Interviewer: A tryptophan sits on a strand of our target, a BrnT family toxin from Moraxellaceae, and an 88-residue minibinder is modelled against it.

The target is: MDCLELFMIFEWDENKNRSNIQKHKVSFDQAKDIFGVQTTIFVQDEIVDGEQRWKAIGTYNGISYLLVVHTYHSDDGEEYIRIISARKLSTGELTRWLS

The starting binder is: QRERERALARRFLRLLRRHPDAEVYIDESGWVVVEARRPDGTIRLYAPRLSDAMRRVLAVLSDSGVITVNPDGSIRVHPSIRNYTLPR

A model of the two together, with the target as the first chain:
């Protein structure tokens, strides 16, 4: 058991979530699930307005892989993840990331 | 071990009391979720994992009548939580 009693804290703009669902058929609630999976890969993305973005690449169900663009910071032992966008990876992209 | 579970329970109680309007549930991915909507339109999920310790915390709170864990995973938080004190 994690003795620090850490809560992972996810946040997002609900309008962006709705737009992401329309565009990519993935909700940010679904996207959060890959952050609980140990095999998820994190890669630096661009810096936007002085804020470092990351790509998280992983799967919750072993079938569909997601690419989740997010920011990360920790404060007082808690992990804050702000989800910016999420989409499914194509077969070609997945081959490139998992090769 | 007992002290770690009591600390977890205190933290979870505080979270529930601070967010009386939040949706609370256990999701299929193994998170206990307290979902809050902030005034600026941001959704925030406070998501401890459903660990063995967390299961025991939920059981204590349920046995004490301050929450109800439904079969579909939703959790009803009762007004009694306001003045509840953890057993010894």
């Amino acid at each position: 058991m994690d003795c620090l009693e850490l809560f992972m804290i996810f946040e997002w703009d609900e309008n962006k979530n709705r737009s992401n669902i329309q565009k990519h058929k993935v909700s940010f609630d679904q996207a959060k699930d890959i952050f609980g999976v140990q095999t998820t890969i994190f890669v630096q993305d661009e810096i936007v307005d002085g804020e470092q973005r990351w790509k998280a690449i992983g799967t919750y169900n072993g079938i569909s892989y997601l690419l989740v663009v997010h920011t990360y910071h920790s404060d007082d032992g808690e992990e804050y993840i702000r989800i910016i966008s999420a989409r499914k990876l194509s077969t070609g992209e997945l081959t490139r990331w998992l090769s | 071990q007992r002290e770690r579970e009591r600390a977890l329970a205190r933290r979870f109680l505080r979270l529930l009391r601070r967010h009386p309007d939040a949706e609370v549930y256990i999701d299929e991915s193994g998170w206990v979720v307290v979902e809050a909507r902030r005034p600026d339109g941001t959704i925030r999920l406070y998501a401890p994992r459903l660990s063995d310790a967390m299961r025991r915390v939920l059981a204590v709170l349920s046995d004490s009548g301050v929450i109800t864990v439904n079969p579909d995973g939703s959790i009803r938080v009762h007004p009694s939580i306001r003045n509840y004190t953890l057993p010894r």

How do they meet at that tryptophan?

Designer: It is the target's W12. The binder's third strand pairs with the target's backbone from M8 to E14, while its first helix lies over the target's F7. Every structure and outcome here is a model's prediction, with nothing measured in the laboratory.

Interviewer: Each design is compared with the reference, the best so far, and every replacement is in the binder. Take L45K. This third-strand leucine rests against the target's F10, W12 and K32, and shares backbone hydrogen bonding with F10.

Designer: Predicted binding is weaker. Lysine keeps the backbone pairing, still touches W12 and forms a salt bridge with the target's D29, but loses side-chain contact with F10 and K32. The charge pair probably cannot repay the lost nonpolar packing.

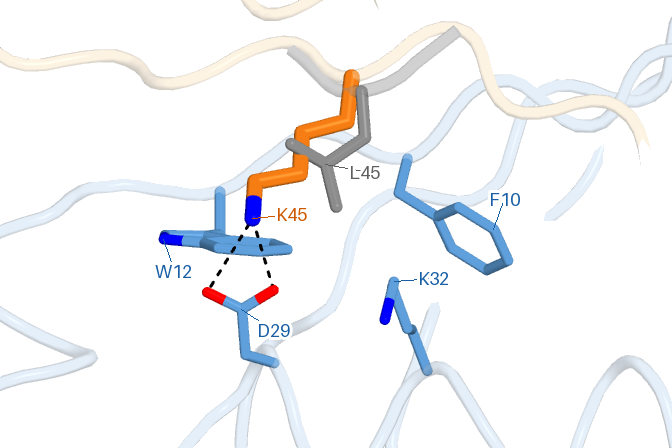
L45K beside the target's F10, W12, D29 and K32, with the old side chain gray, the new one orange and target residues blue. The close-ups each come from a single predicted structure, whose polar contacts are dashed; the text counts only contacts that most of the models share.

Interviewer: What about D52N, in the second helix, where the aspartate has no lasting target contact?

Designer: Predicted binding is about the same. Asparagine makes no lasting contact either, so the charge here seems to matter little.

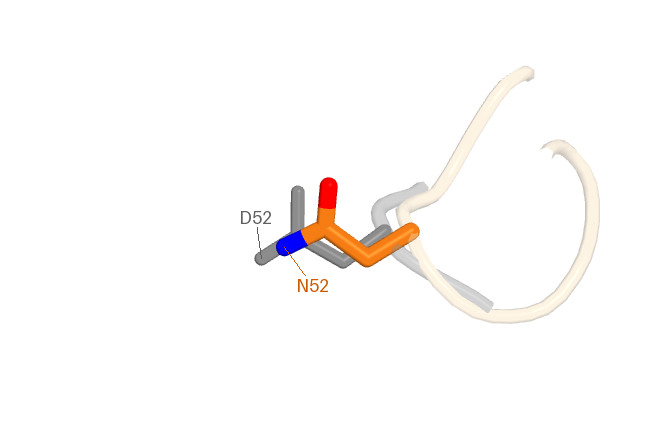
D52N, with no target residue near enough to draw.

Interviewer: R4E, L8V and F12I change the first helix, alongside Y25T in the first strand. L8 lies against the target's E5. R4 grazes the target's M1 and E5, F12 its F7, and Y25 its D29.

Designer: This design is far less likely to bind, by the model, which cannot place it reliably. Smaller side chains and an acid near E5 may spoil the helix's fit, but no single replacement can be blamed.

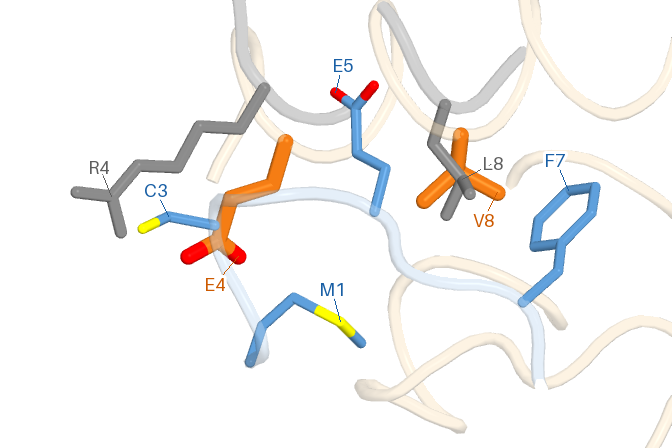
R4E and L8V laid onto the earlier design's pose, near the target's M1, C3, E5 and F7.

Interviewer: L45F puts an aromatic ring where leucine meets the target's F10, W12 and K32. How does it fare?

Designer: It is a much poorer predicted binder, with no dependable binding position. Being nonpolar is evidently not enough, and the ring may be too bulky for the space.

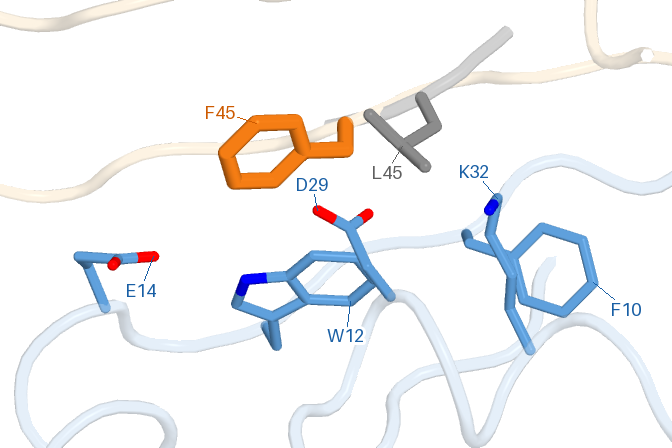
L45F with the target's F10, W12, E14, D29 and K32.

Interviewer: Consider R11E, R49Q, S51T and A53K together. R11, in the first helix, touches the target's F7, bonds to its E5 backbone and forms a salt bridge with its E78. R49, on the third strand, rests on the target's G36. S51 and A53, just beyond, have no regular partners.

Designer: The set is expected to make little difference. The binder's E11 keeps the F7 contact but faces a like charge in E78. Meanwhile, its Q49 hydrogen-bonds to the G36 backbone, T51 brushes E5, and K53 forms a salt bridge with E5. Gains and losses may cancel.

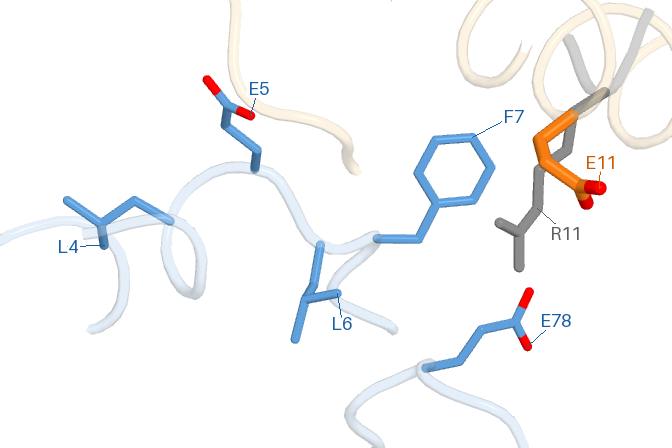
R11E with the target's L4, E5, L6, F7 and E78.

Interviewer: And L45I, which swaps the leucine against the target's F10, W12 and K32 for its isomer?

Designer: Predicted binding is much weaker, and the model settles on no trustworthy arrangement. Isoleucine is the same size but branches nearer the backbone. Taken with lysine and phenylalanine, this suggests that the site needs leucine's shape as well as its nonpolar character.

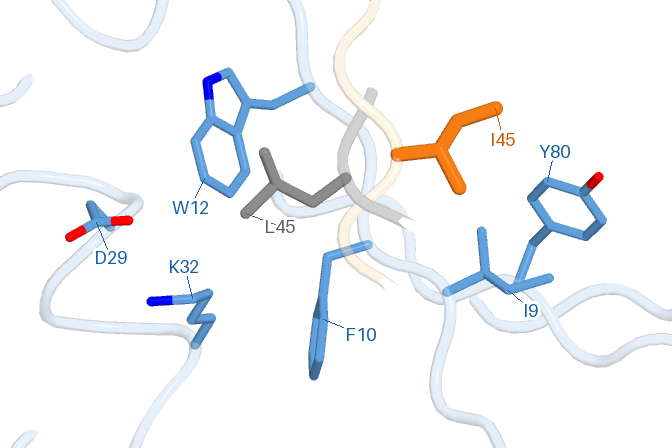
L45I with the target's I9, F10, W12, D29, K32 and Y80.

Interviewer: R4H, S29D, R38M and Y46F come as a group. R4 skims the target's M1 and E5, and the loop residue S29 hydrogen-bonds to its D33. On the strands, R38 forms a salt bridge with the target's E11, and Y46 lies against its I9.

Designer: They are expected to hurt greatly, and the binder shifts position. Its H4 reaches the target's C3 and E5, and its F46 touches I9 and Y80. But the E11 bridge from position 38 is gone, and the new aspartate sits near the target's D29 and D33. Poorer charge matching is a plausible cause, though nothing isolates it.

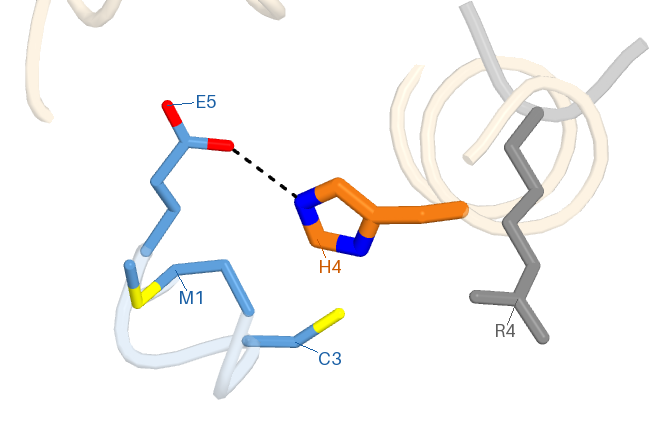
R4H near the target's M1, C3 and E5.

Interviewer: What does I43Q do? This third-strand isoleucine pairs with the backbone of the target's W12 and leans on both W12 and E14.

Designer: It makes a poorer predicted binder. Glutamine keeps the W12 contacts but loses E14, and the binder's L45 no longer packs against the target's F10. A flexible polar side chain probably supports this patch less well.

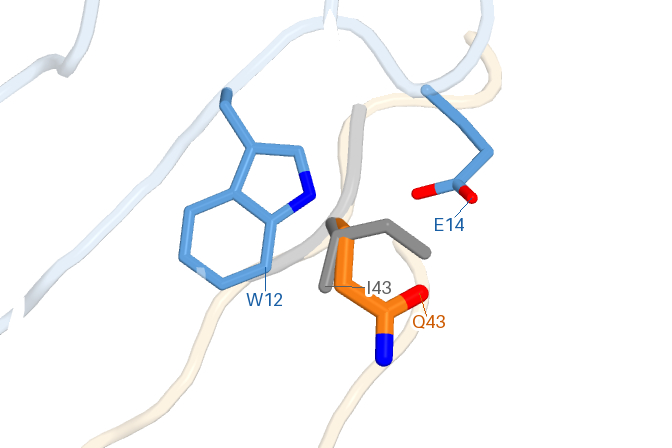
I43Q beside the target's W12 and E14.

Interviewer: In the second strand we have W31Y. The tryptophan covers the target's M8, F10, K32 and G36.

Designer: By the model, that design is less likely to bind. Tyrosine only skims the target's K32, D33 and G36, and no longer reaches M8 or F10. Its single ring seems too small to span the surface.

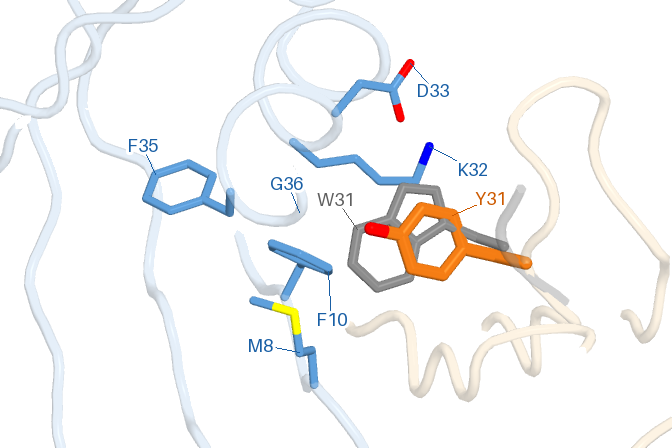
W31Y with the target's M8, F10, K32, D33, F35 and G36.

Interviewer: Now E28S, R37E, G41L and I43E. E28, in a loop, has no settled contact, and R37, on the second strand, grazes the target's E14. On the third strand, G41 pairs with the E14 backbone, while I43 lies against W12 and E14.

Designer: Predicted binding is far weaker. The binder's S28 and E37 hold no contact, and L41 only brushes W12 and E14, without the backbone bond. Its E43 keeps W12 but brings negative charge close to E14. Lost pairing and repulsion could both contribute.

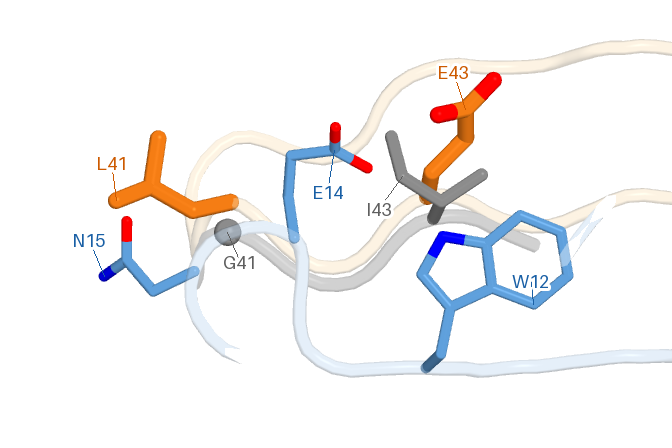
I43E and G41L near the target's W12, E14 and N15.

Interviewer: How about R49S, shortening the side chain that rests on the target's G36?

Designer: That is expected to hurt. Serine keeps no lasting target contact. Glutamine reached G36 in the earlier mixed design, so length may matter more here than charge.

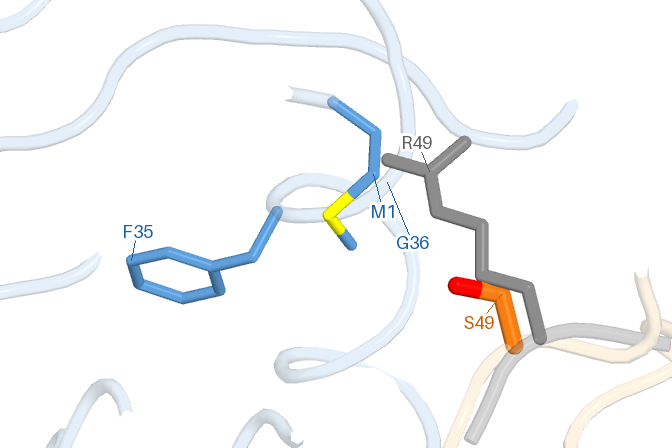
R49S with the target's M1, F35 and G36.

Interviewer: And E28D, at the loop position with no regular target partner?

Designer: It is about as likely to bind, by the model. Aspartate keeps the charge and also stays clear of the target, which probably explains the tolerance.

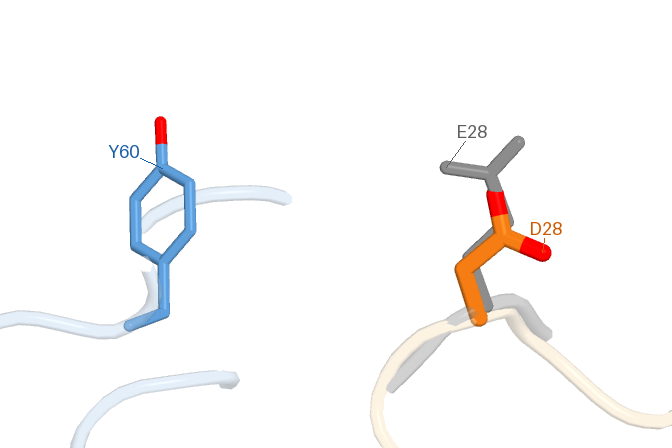
E28D with the target's Y60.

Interviewer: P48N replaces a third-strand proline that touches the target's F7. What happens?

Designer: Predicted binding is much stronger, and this design becomes the reference. Asparagine keeps the F7 contact and adds a hydrogen bond to the backbone of the target's L4. The binder's F12 also settles against F7. Proline cannot donate a hydrogen bond and restricts the backbone, so asparagine may both anchor the target's loop and allow a closer fit.

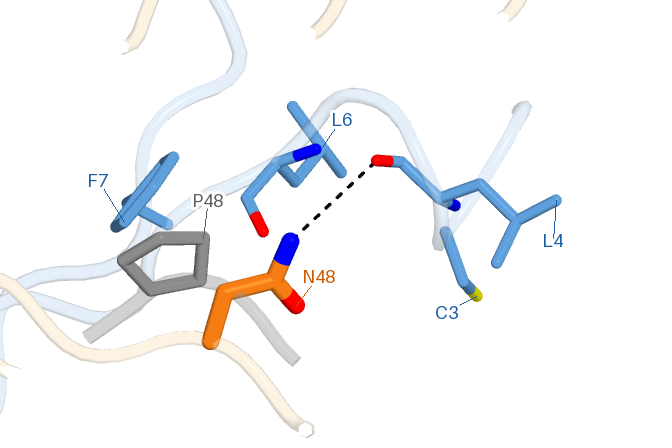
P48N with the target's C3, L4, L6 and F7.

Interviewer: With N48 carried forward, take A7L. This first-helix alanine only just reaches the target's E5.

Designer: Predicted binding is essentially unchanged. Leucine makes fuller contact with E5, but covering a charged loop residue probably offers little.

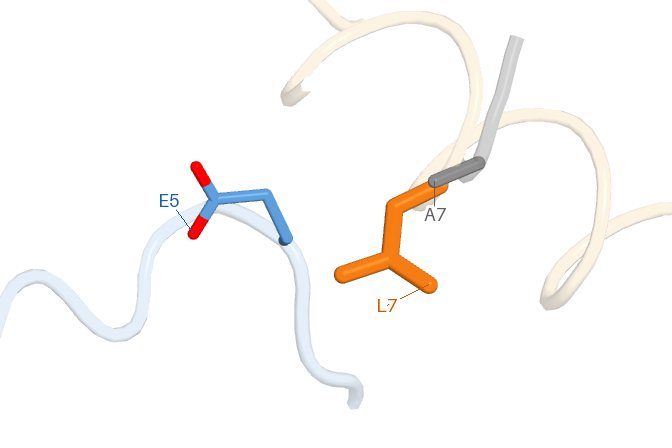
A7L beside the target's E5.

Interviewer: What does L45K do in this reference, where leucine still meets the target's F10, W12 and K32?

Designer: It gives a far poorer predicted binder. Lysine again trades packing against F10 and K32 for a salt bridge with the target's D29. The binder's G41 also loses its backbone bond to the target's E14. Apparently N48 cannot make up for the missing leucine.

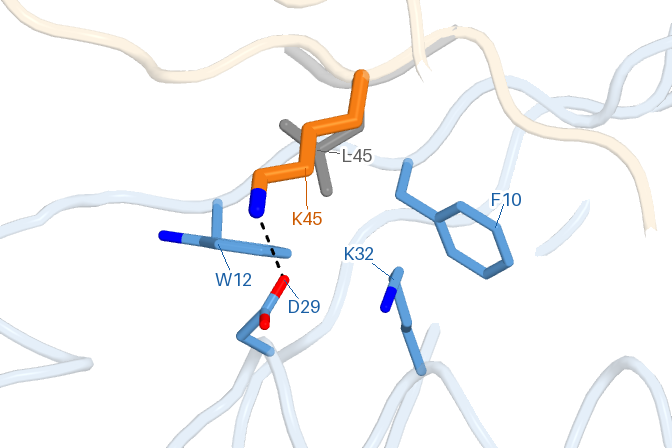
L45K with the target's F10, W12, D29 and K32.

Interviewer: Then A47P, on the third strand. The alanine pairs with the backbone of the target's M8 and touches its F10.

Designer: That is expected to hurt severely, and the model finds no convincing placement. Proline lacks the backbone amide hydrogen used in strand pairing, so it probably disrupts the link to M8.

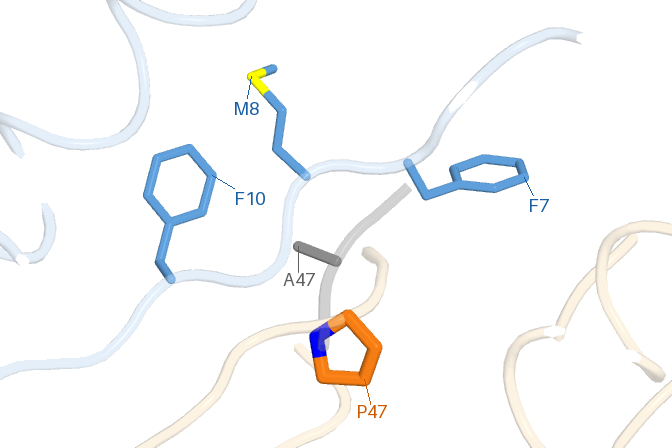
A47P with the target's F7, M8 and F10.

Interviewer: L15I, E23D, L50D and S80N arrive together. L15, in the first helix, touches the target's F7. The others, in the first strand, a loop and the third helix, have no persistent target contacts.

Designer: This is a better predicted binder and becomes the reference, with all these replacements kept. I15 still touches F7, and the other new side chains stay clear. The binder's L8 now meets F7, and its N48 bonds to the backbone of the target's L6, although its E35 comes near a like charge, the target's D29. A snugger fit around F7 may explain the gain, but no one replacement can take the credit.

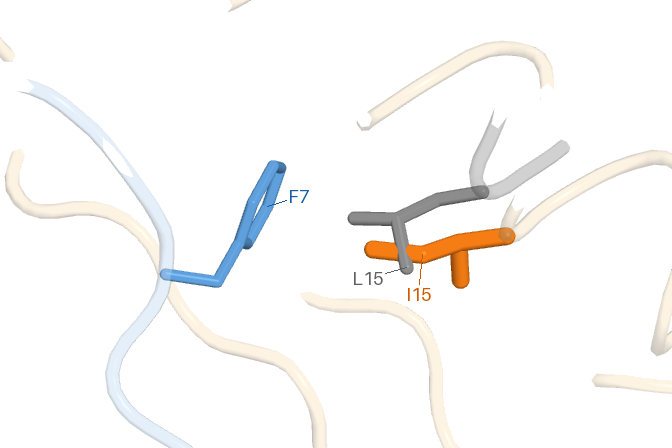
L15I beside the target's F7.

Interviewer: D63R reverses a charge in the second helix, where the aspartate has no lasting target contact. Any effect?

Designer: It is expected neither to help nor to hurt. Arginine finds no partner either, probably being too far from the target, so the reference stands.

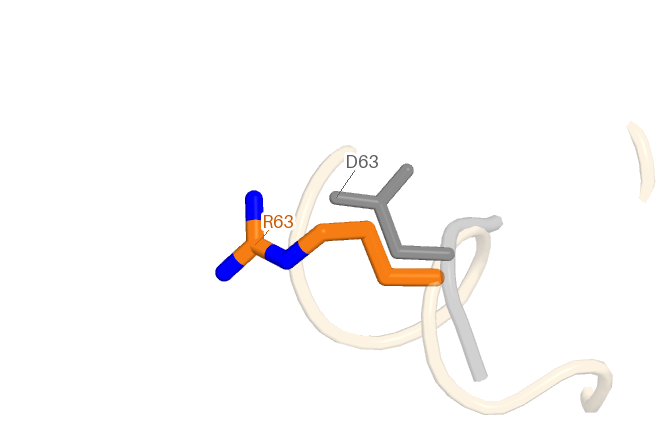
D63R, with no target residue within drawing range.

Interviewer: Which design is best overall?

Designer: The one carrying P48N, L15I, E23D, L50D and S80N. Its predicted binding is far stronger than the starting binder's, and the model is confident about its interface.

Its sequence is: QRERERALARRFLRILRRHPDADVYIDESGWVVVEARRPDGTIRLYANRDSDAMRRVLAVLSDSGVITVNPDGSIRVHPNIRNYTLPR

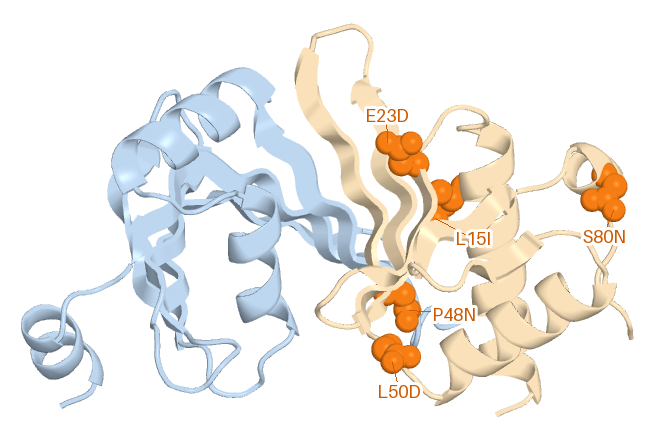
The final complex, with the target pale blue, the binder pale orange and side chains that differ from the start as orange spheres.

Interviewer: So what does this target want from a binder?

Designer: The predictions favor a strand that pairs with the target's M8, F10 and W12 through binder positions 47, 45 and 43. They favor leucine specifically at 45, isoleucine over a polar residue at 43, and tryptophan at 31 to span the target's M8, F10 and K32. Asparagine at 48 bonds to the target's loop backbone, and a side chain long enough to reach the target's G36 suits 49.

In the best design, the binder's nonpolar L8, F12, I15 and M54 surround the target's F7, while its R11, R38 and R44 meet the target's acidic E78 and E11, though these contacts are not tested singly.

The predictions argue against proline at 47 or 48, smaller side chains at 31 or 49, and giving up the packing at 45 for a salt bridge. Less certainly, since the evidence comes from grouped replacements, they discourage new acids facing the target's E14, D29 and D33.